# A minibinder for a Cyanobium response regulator

The target is a response regulator from an unclassified Cyanobium, possibly just one domain of it.

Target sequence: MSGHQKHLSVAVVDDDPRIRELLALELADLGSTATVYASAEELLVDPQCPGFDLLLLDLVLPGIDGFKALQRLRAKGHQGQIVIISANWNLGRSQQLIAAGANDYIVKTSLLEQLPELLANLLPGLKPCPGQERALQSA

Starting binder: SAEKAREYKRAYKKYFKDYYSWVMNLSEAEEKGESLSAVVDQLEDLADEMREYVKENEDADDPYMKLSRALSEKVERDLPEVKRKAARQNQ

This is the structural model for those sequences.
Amino acid sequence: MSGHQKHLSVAVVDDDPRIRELLALELADLGSTATVYASAEELLVDPQCPGFDLLLLDLVLPGIDGFKALQRLRAKGHQGQIVIISANWNLGRSQQLIAAGANDYIVKTSLLEQLPELLANLLPGLKPCPGQERALQSA
Amino acid sequence: SAEKAREYKRAYKKYFKDYYSWVMNLSEAEEKGESLSAVVDQLEDLADEMREYVKENEDADDPYMKLSRALSEKVERDLPEVKRKAARQNQ
Repeated sequence: MSGHQKHLSVAVVDDDPRIRELLALELADLGSTATVYASAEELLVDPQCPGFDLLLLDLVLPGIDGFKALQRLRAKGHQGQIVIISANWNLGRSQQLIAAGANDYIVKTSLLEQLPELLANLLPGLKPCPGQERALQSA
Repeated sequence: SAEKAREYKRAYKKYFKDYYSWVMNLSEAEEKGESLSAVVDQLEDLADEMREYVKENEDADDPYMKLSRALSEKVERDLPEVKRKAARQNQ
């Protein structure tokens, strides 16, 4: 781990243990630390909650769903980025979530492809691969 | 080996995308009231492919391969459920 990159704290909330494990592995590869929660209730009562840089919040959850969790987090003054994850794309739902204070809405089919850029755009300390920048500069 | 580990990772990411593409297709077909026959066929194909992949790699000790096995089991559980949905649609 390079001493020049910030260590990013990410919460992952999804009732599917396969999603939690996958995202923990992918985030670690990208230089960030994932804390995983099986429910929104577990996240909301955790004293660590205000300290997360990014919350990846599944929309469909048992109990408190992702929309209600988003509302409660913003009502409590949570300052971090909140990205909603969903199995399905729906423009109207995405607009509702953004209006409620979500920073983005990502479908699961695109999640792994979008995750590196999401981190890079929200957290400037995450650097792109050196070869990629050289290729973009050649003309 | 490092090459084999990268192969397990690529395979799981492909199956993850295939599965959630299926979830999205199922939801769309149900919302539009369309036949579920293609959605059933899609999951059957995924189940067959993953079953063979898991069999070919039954000895692997790798976190992505463990995820592929878990997803294959999920697909096997989902298949009879979507078949029942399709059957009720024809009643």

All structures and outcomes here are computed, and none has been checked by experiment.

## Along the binder's helices 1 and 3

Q: Round 1 makes K13→R + F16→I in the binder's helix 1. How does the design fare?

A: The pair is predicted to destabilize the complex. R13 keeps the lysine's salt bridge to target E26 and its contact with L112. F16 spans the target's I19, L22, K108 and L112, whereas isoleucine reaches only I19 and L22. Binder L71 settles against target R18, but the lost reach of the aromatic ring probably matters more. The starting design stays.

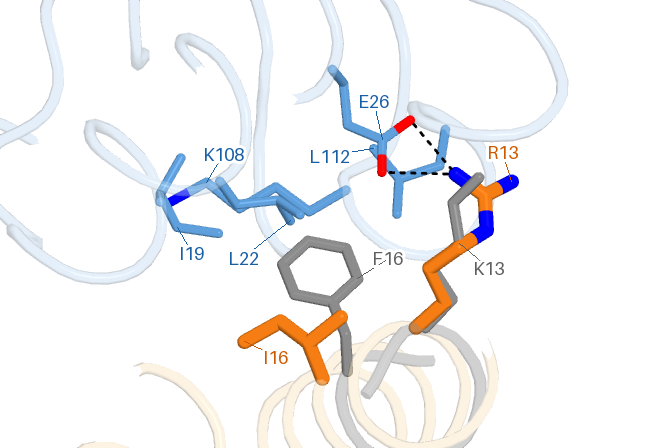
F16→I and K13→R near target I19, L22, E26, K108 and L112, with old side chains gray, new ones orange and target residues blue. Only one of the repeated predictions is pictured each time, with dashes for its possible hydrogen bonds; a bond that most other predictions lack is treated as absent in the text.

Q: Round 2 tries P63→L + L71→Y in helix 3. What follows?

A: A large destabilization is predicted, and both are dropped. L63 touches target L25 just as the proline does, and Y71 rests against target R18, which the leucine only grazes. These contacts do not explain the loss, and either substitution could be responsible.

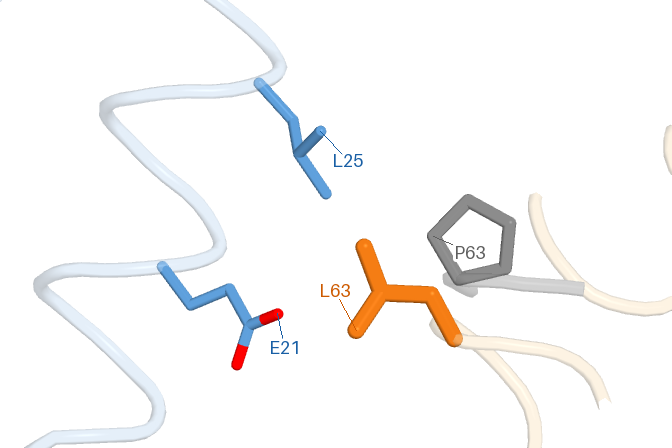
P63→L beside target E21 and L25.

Q: What does K9→R + S21→K, in helix 1, do in round 3?

A: It is predicted to stabilize the complex. K9 forms a salt bridge with target D29, while arginine, with its broad charged tip, engages both E26 and D29. K21 lies against target T109, which the short serine hardly reaches, and binder M24 now meets T109 too. Either substitution may contribute, and both enter the best design so far.

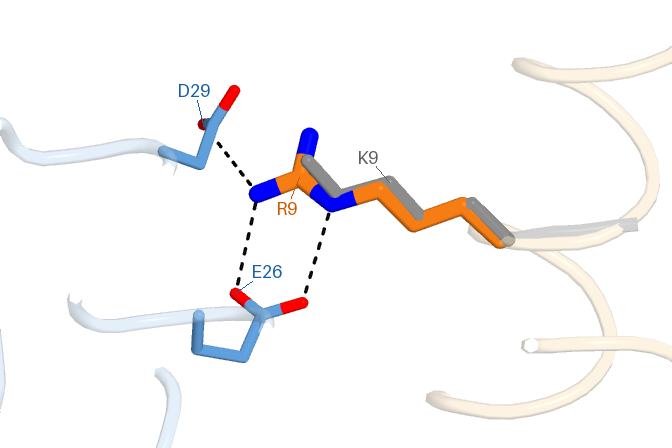
K9→R with target E26 and D29.

Q: Round 4 puts R9→N in helix 1 and R77→E in helix 3. What is the effect?

A: The prediction is a destabilized complex, so neither is kept. Short, neutral N9 only brushes target E26 and D29, giving up the salt bridges. E77 removes a positive charge from near target R18 but makes no lasting contact of its own. Any relief from repulsion seems too small to offset the loss at position 9.

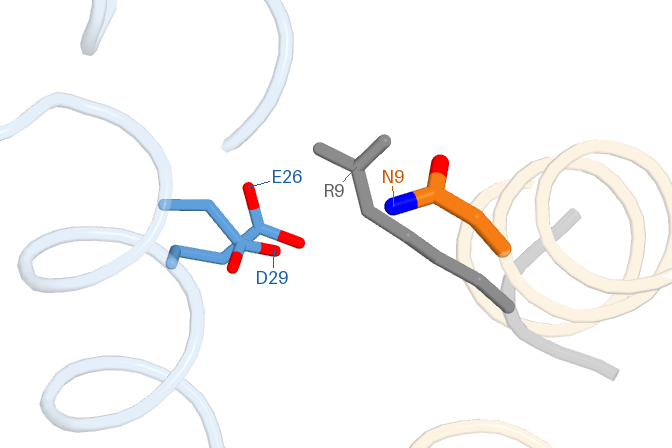
R9→N with target E26 and D29.

## Helix 3 and the target's R18 to L25

Q: How does the binder respond to P63→Y + L67→M in round 5?

A: The pair is predicted to destabilize the complex severely and is discarded. In the best design so far, P63 meets target L25, and L67 nestles among target R18, E21 and L22. The variant has no reliable bound position, so its contacts cannot be read. A bulky ring and a longer, more flexible chain may fit this surface poorly.

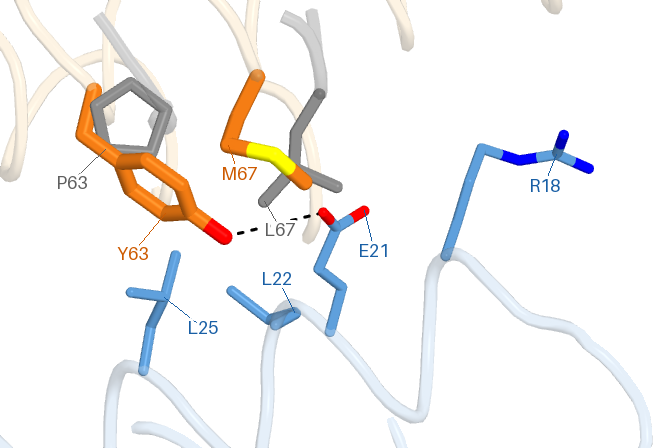
L67→M and P63→Y near target R18, E21, L22 and L25.

Q: Round 6 makes P63→R alone. What happens?

A: This substitution is predicted to destabilize the complex, and proline stays. Arginine still touches target L25, so no lost contact accounts for the result. Leucine, tyrosine and arginine have all appeared here in poorer designs, which suggests that proline's compact shape or rigid backbone suits the start of helix 3.

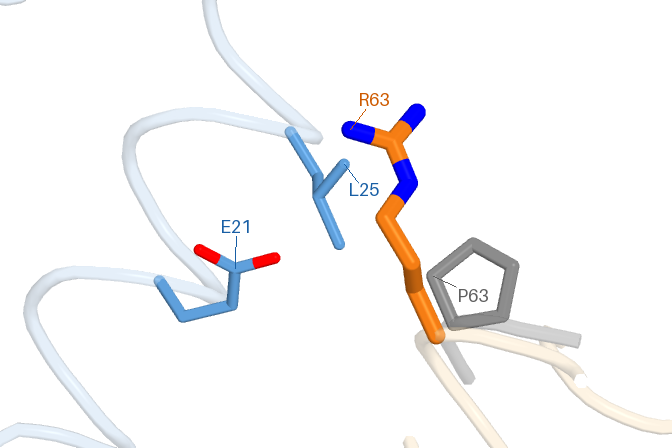
P63→R beside target E21 and L25.

Q: What comes of L67→Y + L71→A in round 7?

A: Strong destabilization is predicted, and the pair is set aside. Y67 meets target E21 and L25 but gives up R18 and L22, while A71 has no steady partner. Helix 1 contacts change too: binder K17 and Y20 gain target T109, S27 hydrogen-bonds to target N88, and F16 loses target K108. A larger residue at 67 beside a smaller one at 71 may seat the whole binder differently.

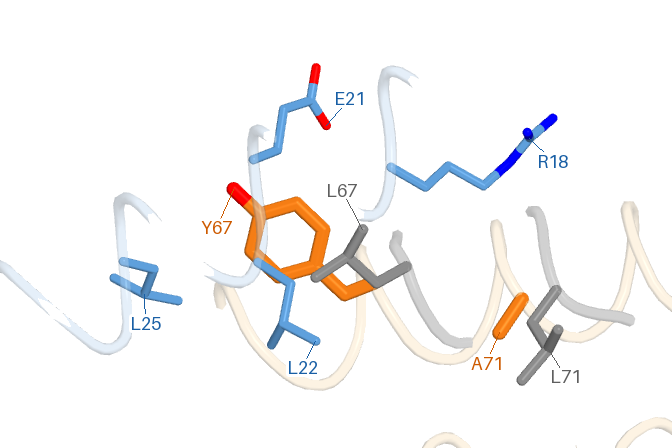
L67→Y and L71→A near target R18, E21, L22 and L25.

## Helix 1 and the target's I19 to D29 and A87 to E113

Q: Round 8 introduces R9→V + Y12→W. How does the complex fare?

A: It is predicted to be greatly destabilized, so neither is retained. The binder cannot be placed with confidence. Valine has no charge to replace R9's salt bridges with target E26 and D29, and tryptophan may be too bulky where Y12 meets target L22. Their separate effects are unknown.

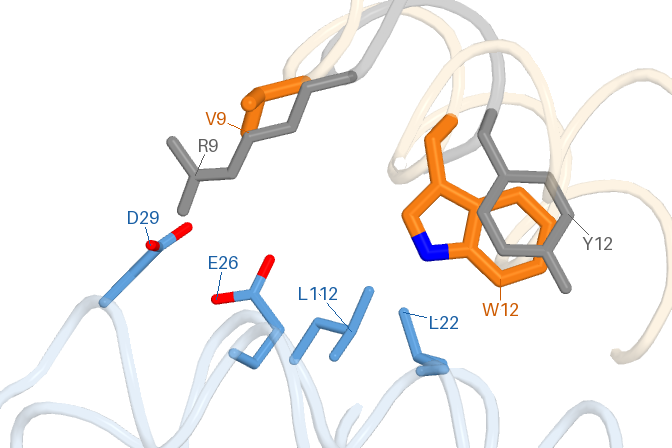
Y12→W and R9→V near target L22, E26, D29 and L112.

Q: In round 9, Y20→Q in helix 1 accompanies Y64→M in helix 3. What is the result?

A: Together they are predicted to destabilize the complex sharply, and both tyrosines stay. Y20 covers target I19, A87 and K108, while Y64 leans on target L25 and hydrogen-bonds to E26. No dependable binding arrangement emerges for the variant. Losing broad rings on both helices, along with that hydrogen bond, is a plausible cause.

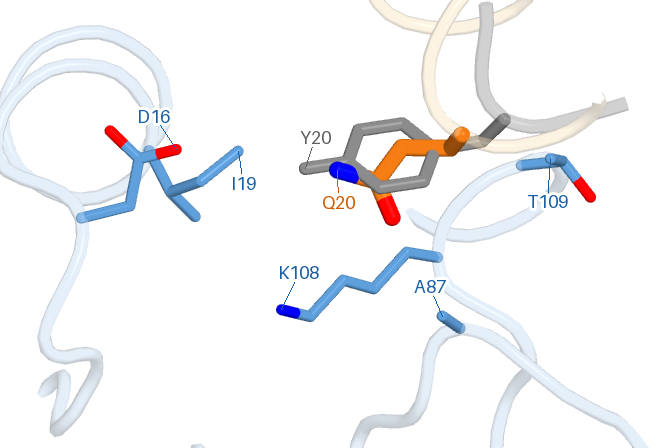
Y20→Q near target D16, I19, A87, K108 and T109.

Q: What does K13→R do on its own in round 10?

A: It is predicted to stabilize the complex and joins the best design so far. Both side chains form a salt bridge with target E26 and touch L112, so the partners alone do not explain the gain. Arginine's flat guanidinium group may serve them with better geometry. This also points to F16→I as the liability in round 1, although the binder has changed since then.

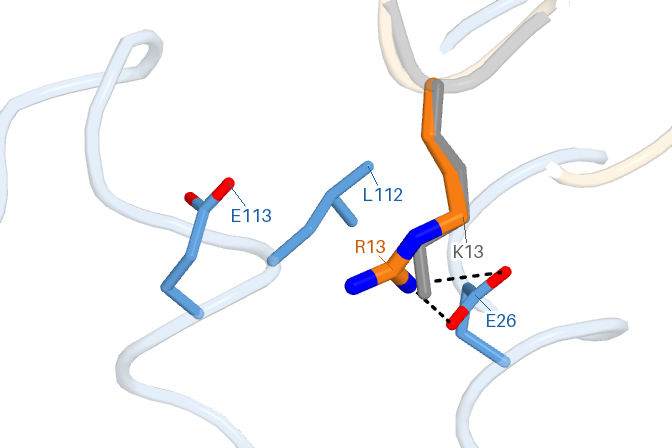
K13→R with target E26, L112 and E113.

Q: Round 11 tests M24→E. What does it change?

A: Predicted stability is essentially unchanged, and methionine remains. Glutamate keeps the contact with target T109 and adds a hydrogen bond to it. The cost of drawing a charged group away from water may cancel the benefit of that bond.

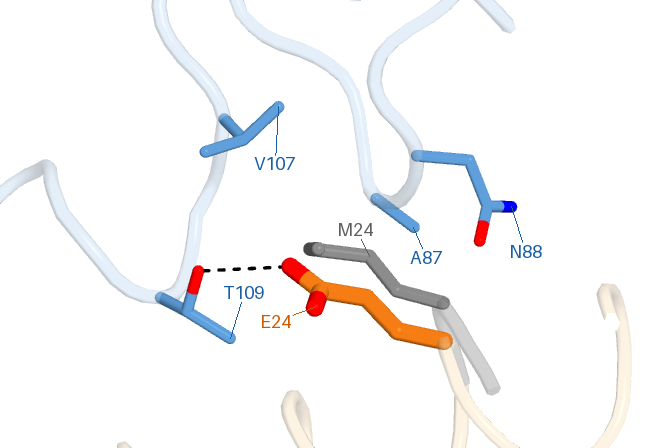
M24→E near target A87, N88, V107 and T109.

Q: How does R13→K + S27→L turn out in round 12?

A: The pair is predicted to destabilize the complex heavily and is not adopted. K13 still engages target E26 and L112, and L27 reaches target N88, where the serine has no steady contact. However, binder F16 loses target K108, Y20 loses A87, and M24 loses T109. The drop exceeds what round 10 gained, suggesting that the leucine also hurts, perhaps by propping helix 1 away from the target.

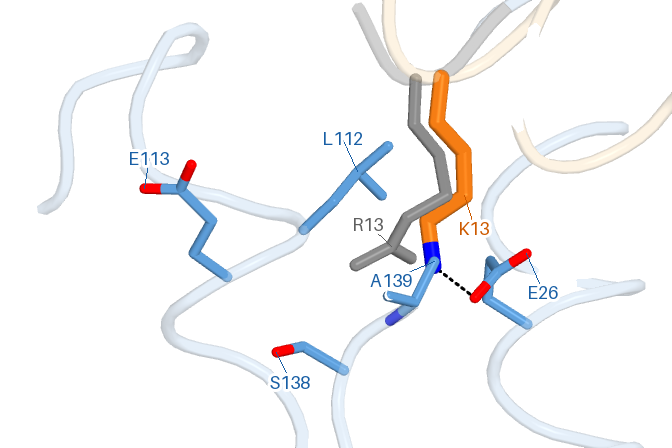
R13→K with target E26, L112, E113, S138 and A139.

## Around the target's R18 and its E26 and D29

Q: Round 13 makes A70→V in helix 3. What is the outcome?

A: Valine is predicted to destabilize the complex, so alanine is retained. Both touch target R18, and the only new contact is binder K17 resting against target E113. That leaves the loss unexplained, though a β-branched side chain is less at home in a helix and could crowd R18.

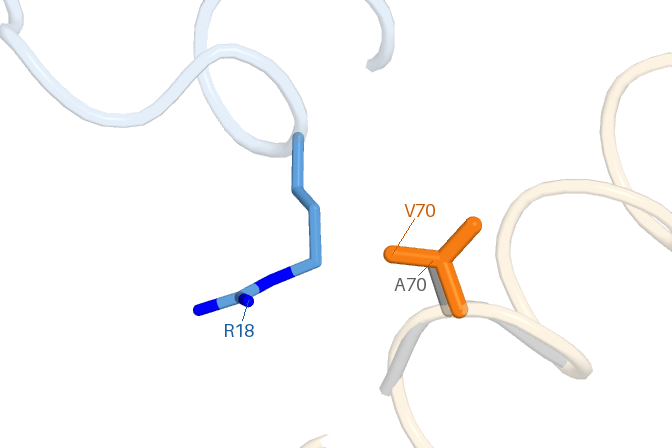
A70→V beside target R18.

Q: What follows from R9→E in round 14?

A: The model predicts destabilization, and R9 stays. The salt bridges to target E26 and D29 disappear, E9 finds no stable partner, and the binder sits differently on the target. Repulsion between acidic side chains is a likely reason. Read alongside the asparagine and valine variants, this argues for a positive charge here.

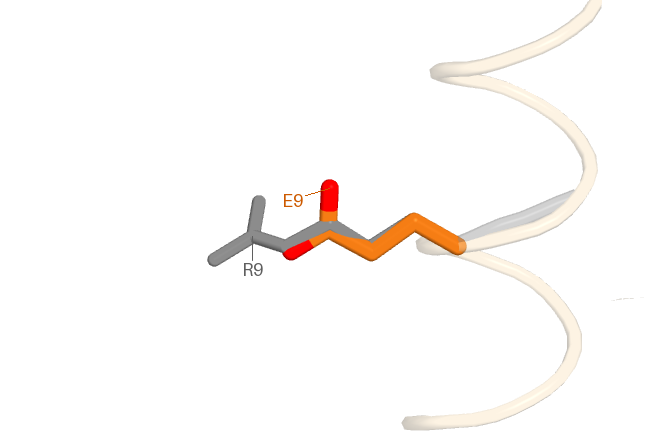
R9→E, with the old binder laid onto the new pose and no target residue near enough to draw.

## Aromatic positions facing the target's I19 and L22

Q: Round 15 combines Y12→M in helix 1 with L71→W in helix 3. How does the design respond?

A: The combination is predicted to stabilize the complex, and both are carried forward. M12 only skims target L22, but W71 lies against target R18 and I19, well beyond the leucine's reach. Binder Y64 now presses against target L22 and E26, and S27 hydrogen-bonds to target N88, while F16 gives up I19. A broad indole suits an arginine beside a hydrophobic residue, and the slimmer M12 may make room, but neither is tested alone.

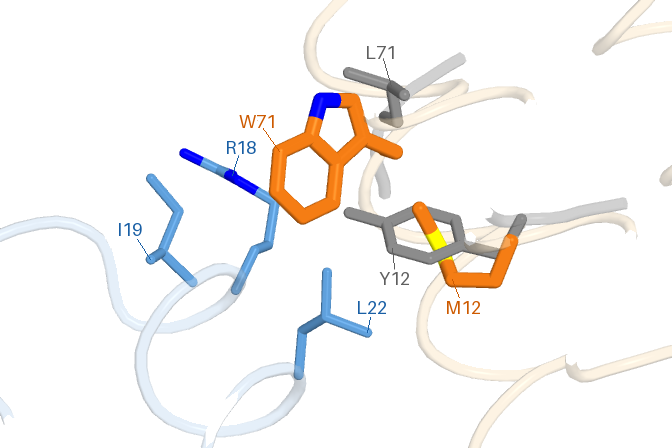
L71→W and Y12→M near target R18, I19 and L22.

Q: What does F16→N + L67→K do in round 16?

A: A major destabilization is predicted, and neither is kept. F16 contacts target L22, K108 and L112, and L67 contacts target R18, E21 and L22. The variant yields no trustworthy bound structure. Polar replacements on both helices probably leave target L22 poorly covered, and the lysine may also be repelled by R18.

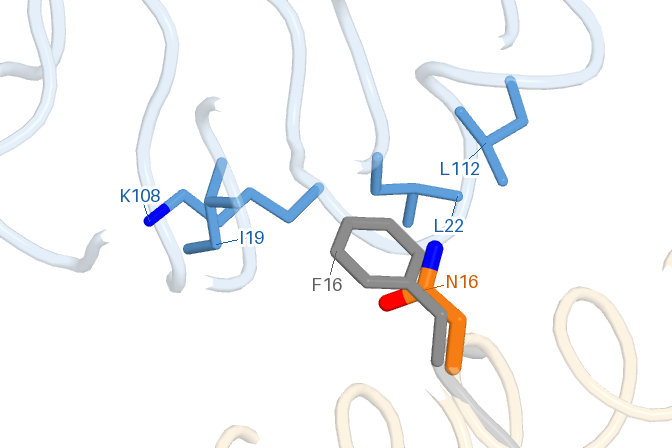
F16→N, with the variant laid onto the earlier design's pose, near target I19, L22, K108 and L112.

Q: Round 17 tries Y20→I + Y64→G. What happens?

A: The pair is predicted to destabilize the complex and is left out. I20 keeps target A87 and K108 but trades I19 for T109. Glycine gives up Y64's contacts with target L22, L25 and E26 and its hydrogen bonds to E26 and D29. Binder R9 also loses its bridge to E26, and M24 leaves T109. Binder M12 gains target L22 and F16 regains I19, apparently without making up the deficit.

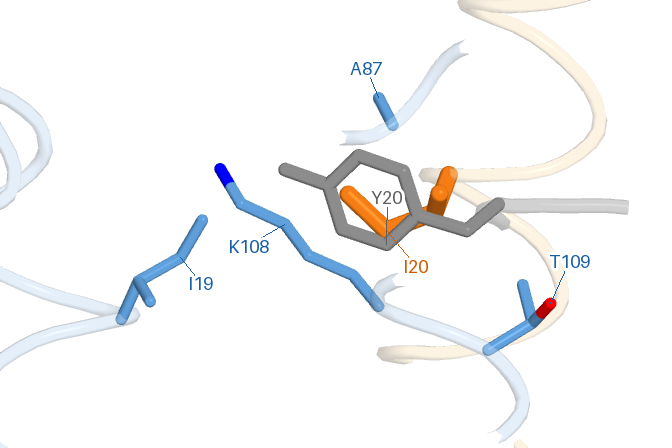
Y20→I near target I19, A87, K108 and T109.

## The whole interface

The best design overall comes from round 15 and carries K9→R + Y12→M + K13→R + S21→K + L71→W. It is predicted to form a much more stable complex than the starting binder, with a confidently modelled interface.

Final binder: SAEKAREYRRAMRKYFKDYYKWVMNLSEAEEKGESLSAVVDQLEDLADEMREYVKENEDADDPYMKLSRAWSEKVERDLPEVKRKAARQNQ

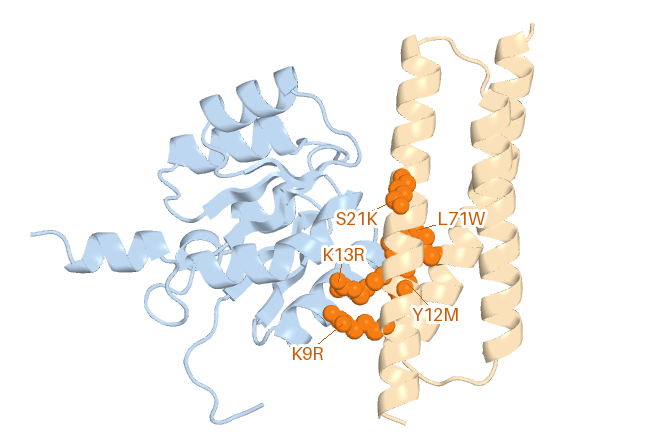
The whole final complex, with the target pale blue, the binder pale orange and the side chains that differ from the start as orange spheres.

The predictions favor positive charge on helix 1 opposite the target's acidic residues: binder R9 for E26 and D29, R13 for E26, and K17 for E113. They also favor broad hydrophobic cover. Binder F16 spans target L22, K108 and L112, Y20 covers I19, A87 and K108, and L67 fits among R18, E21 and L22. Binder Y64 combines packing around L22 and L25 with hydrogen bonds to E26 and D29, and W71, introduced together with M12, covers R18 and I19.

At the edges, the favored binder has compact P63 against target L25, A70 against R18 and S27 beside N88. Binder K21 and M24 meet target T109, with glutamate about as acceptable at 24.

The predictions argue against losing the positive charge at binder position 9, shrinking the aromatics at 16, 20 and 64, replacing L67, or adding bulk at 27, 63 and 70. Several of these cautions rest on paired substitutions, so they are less certain for any single position.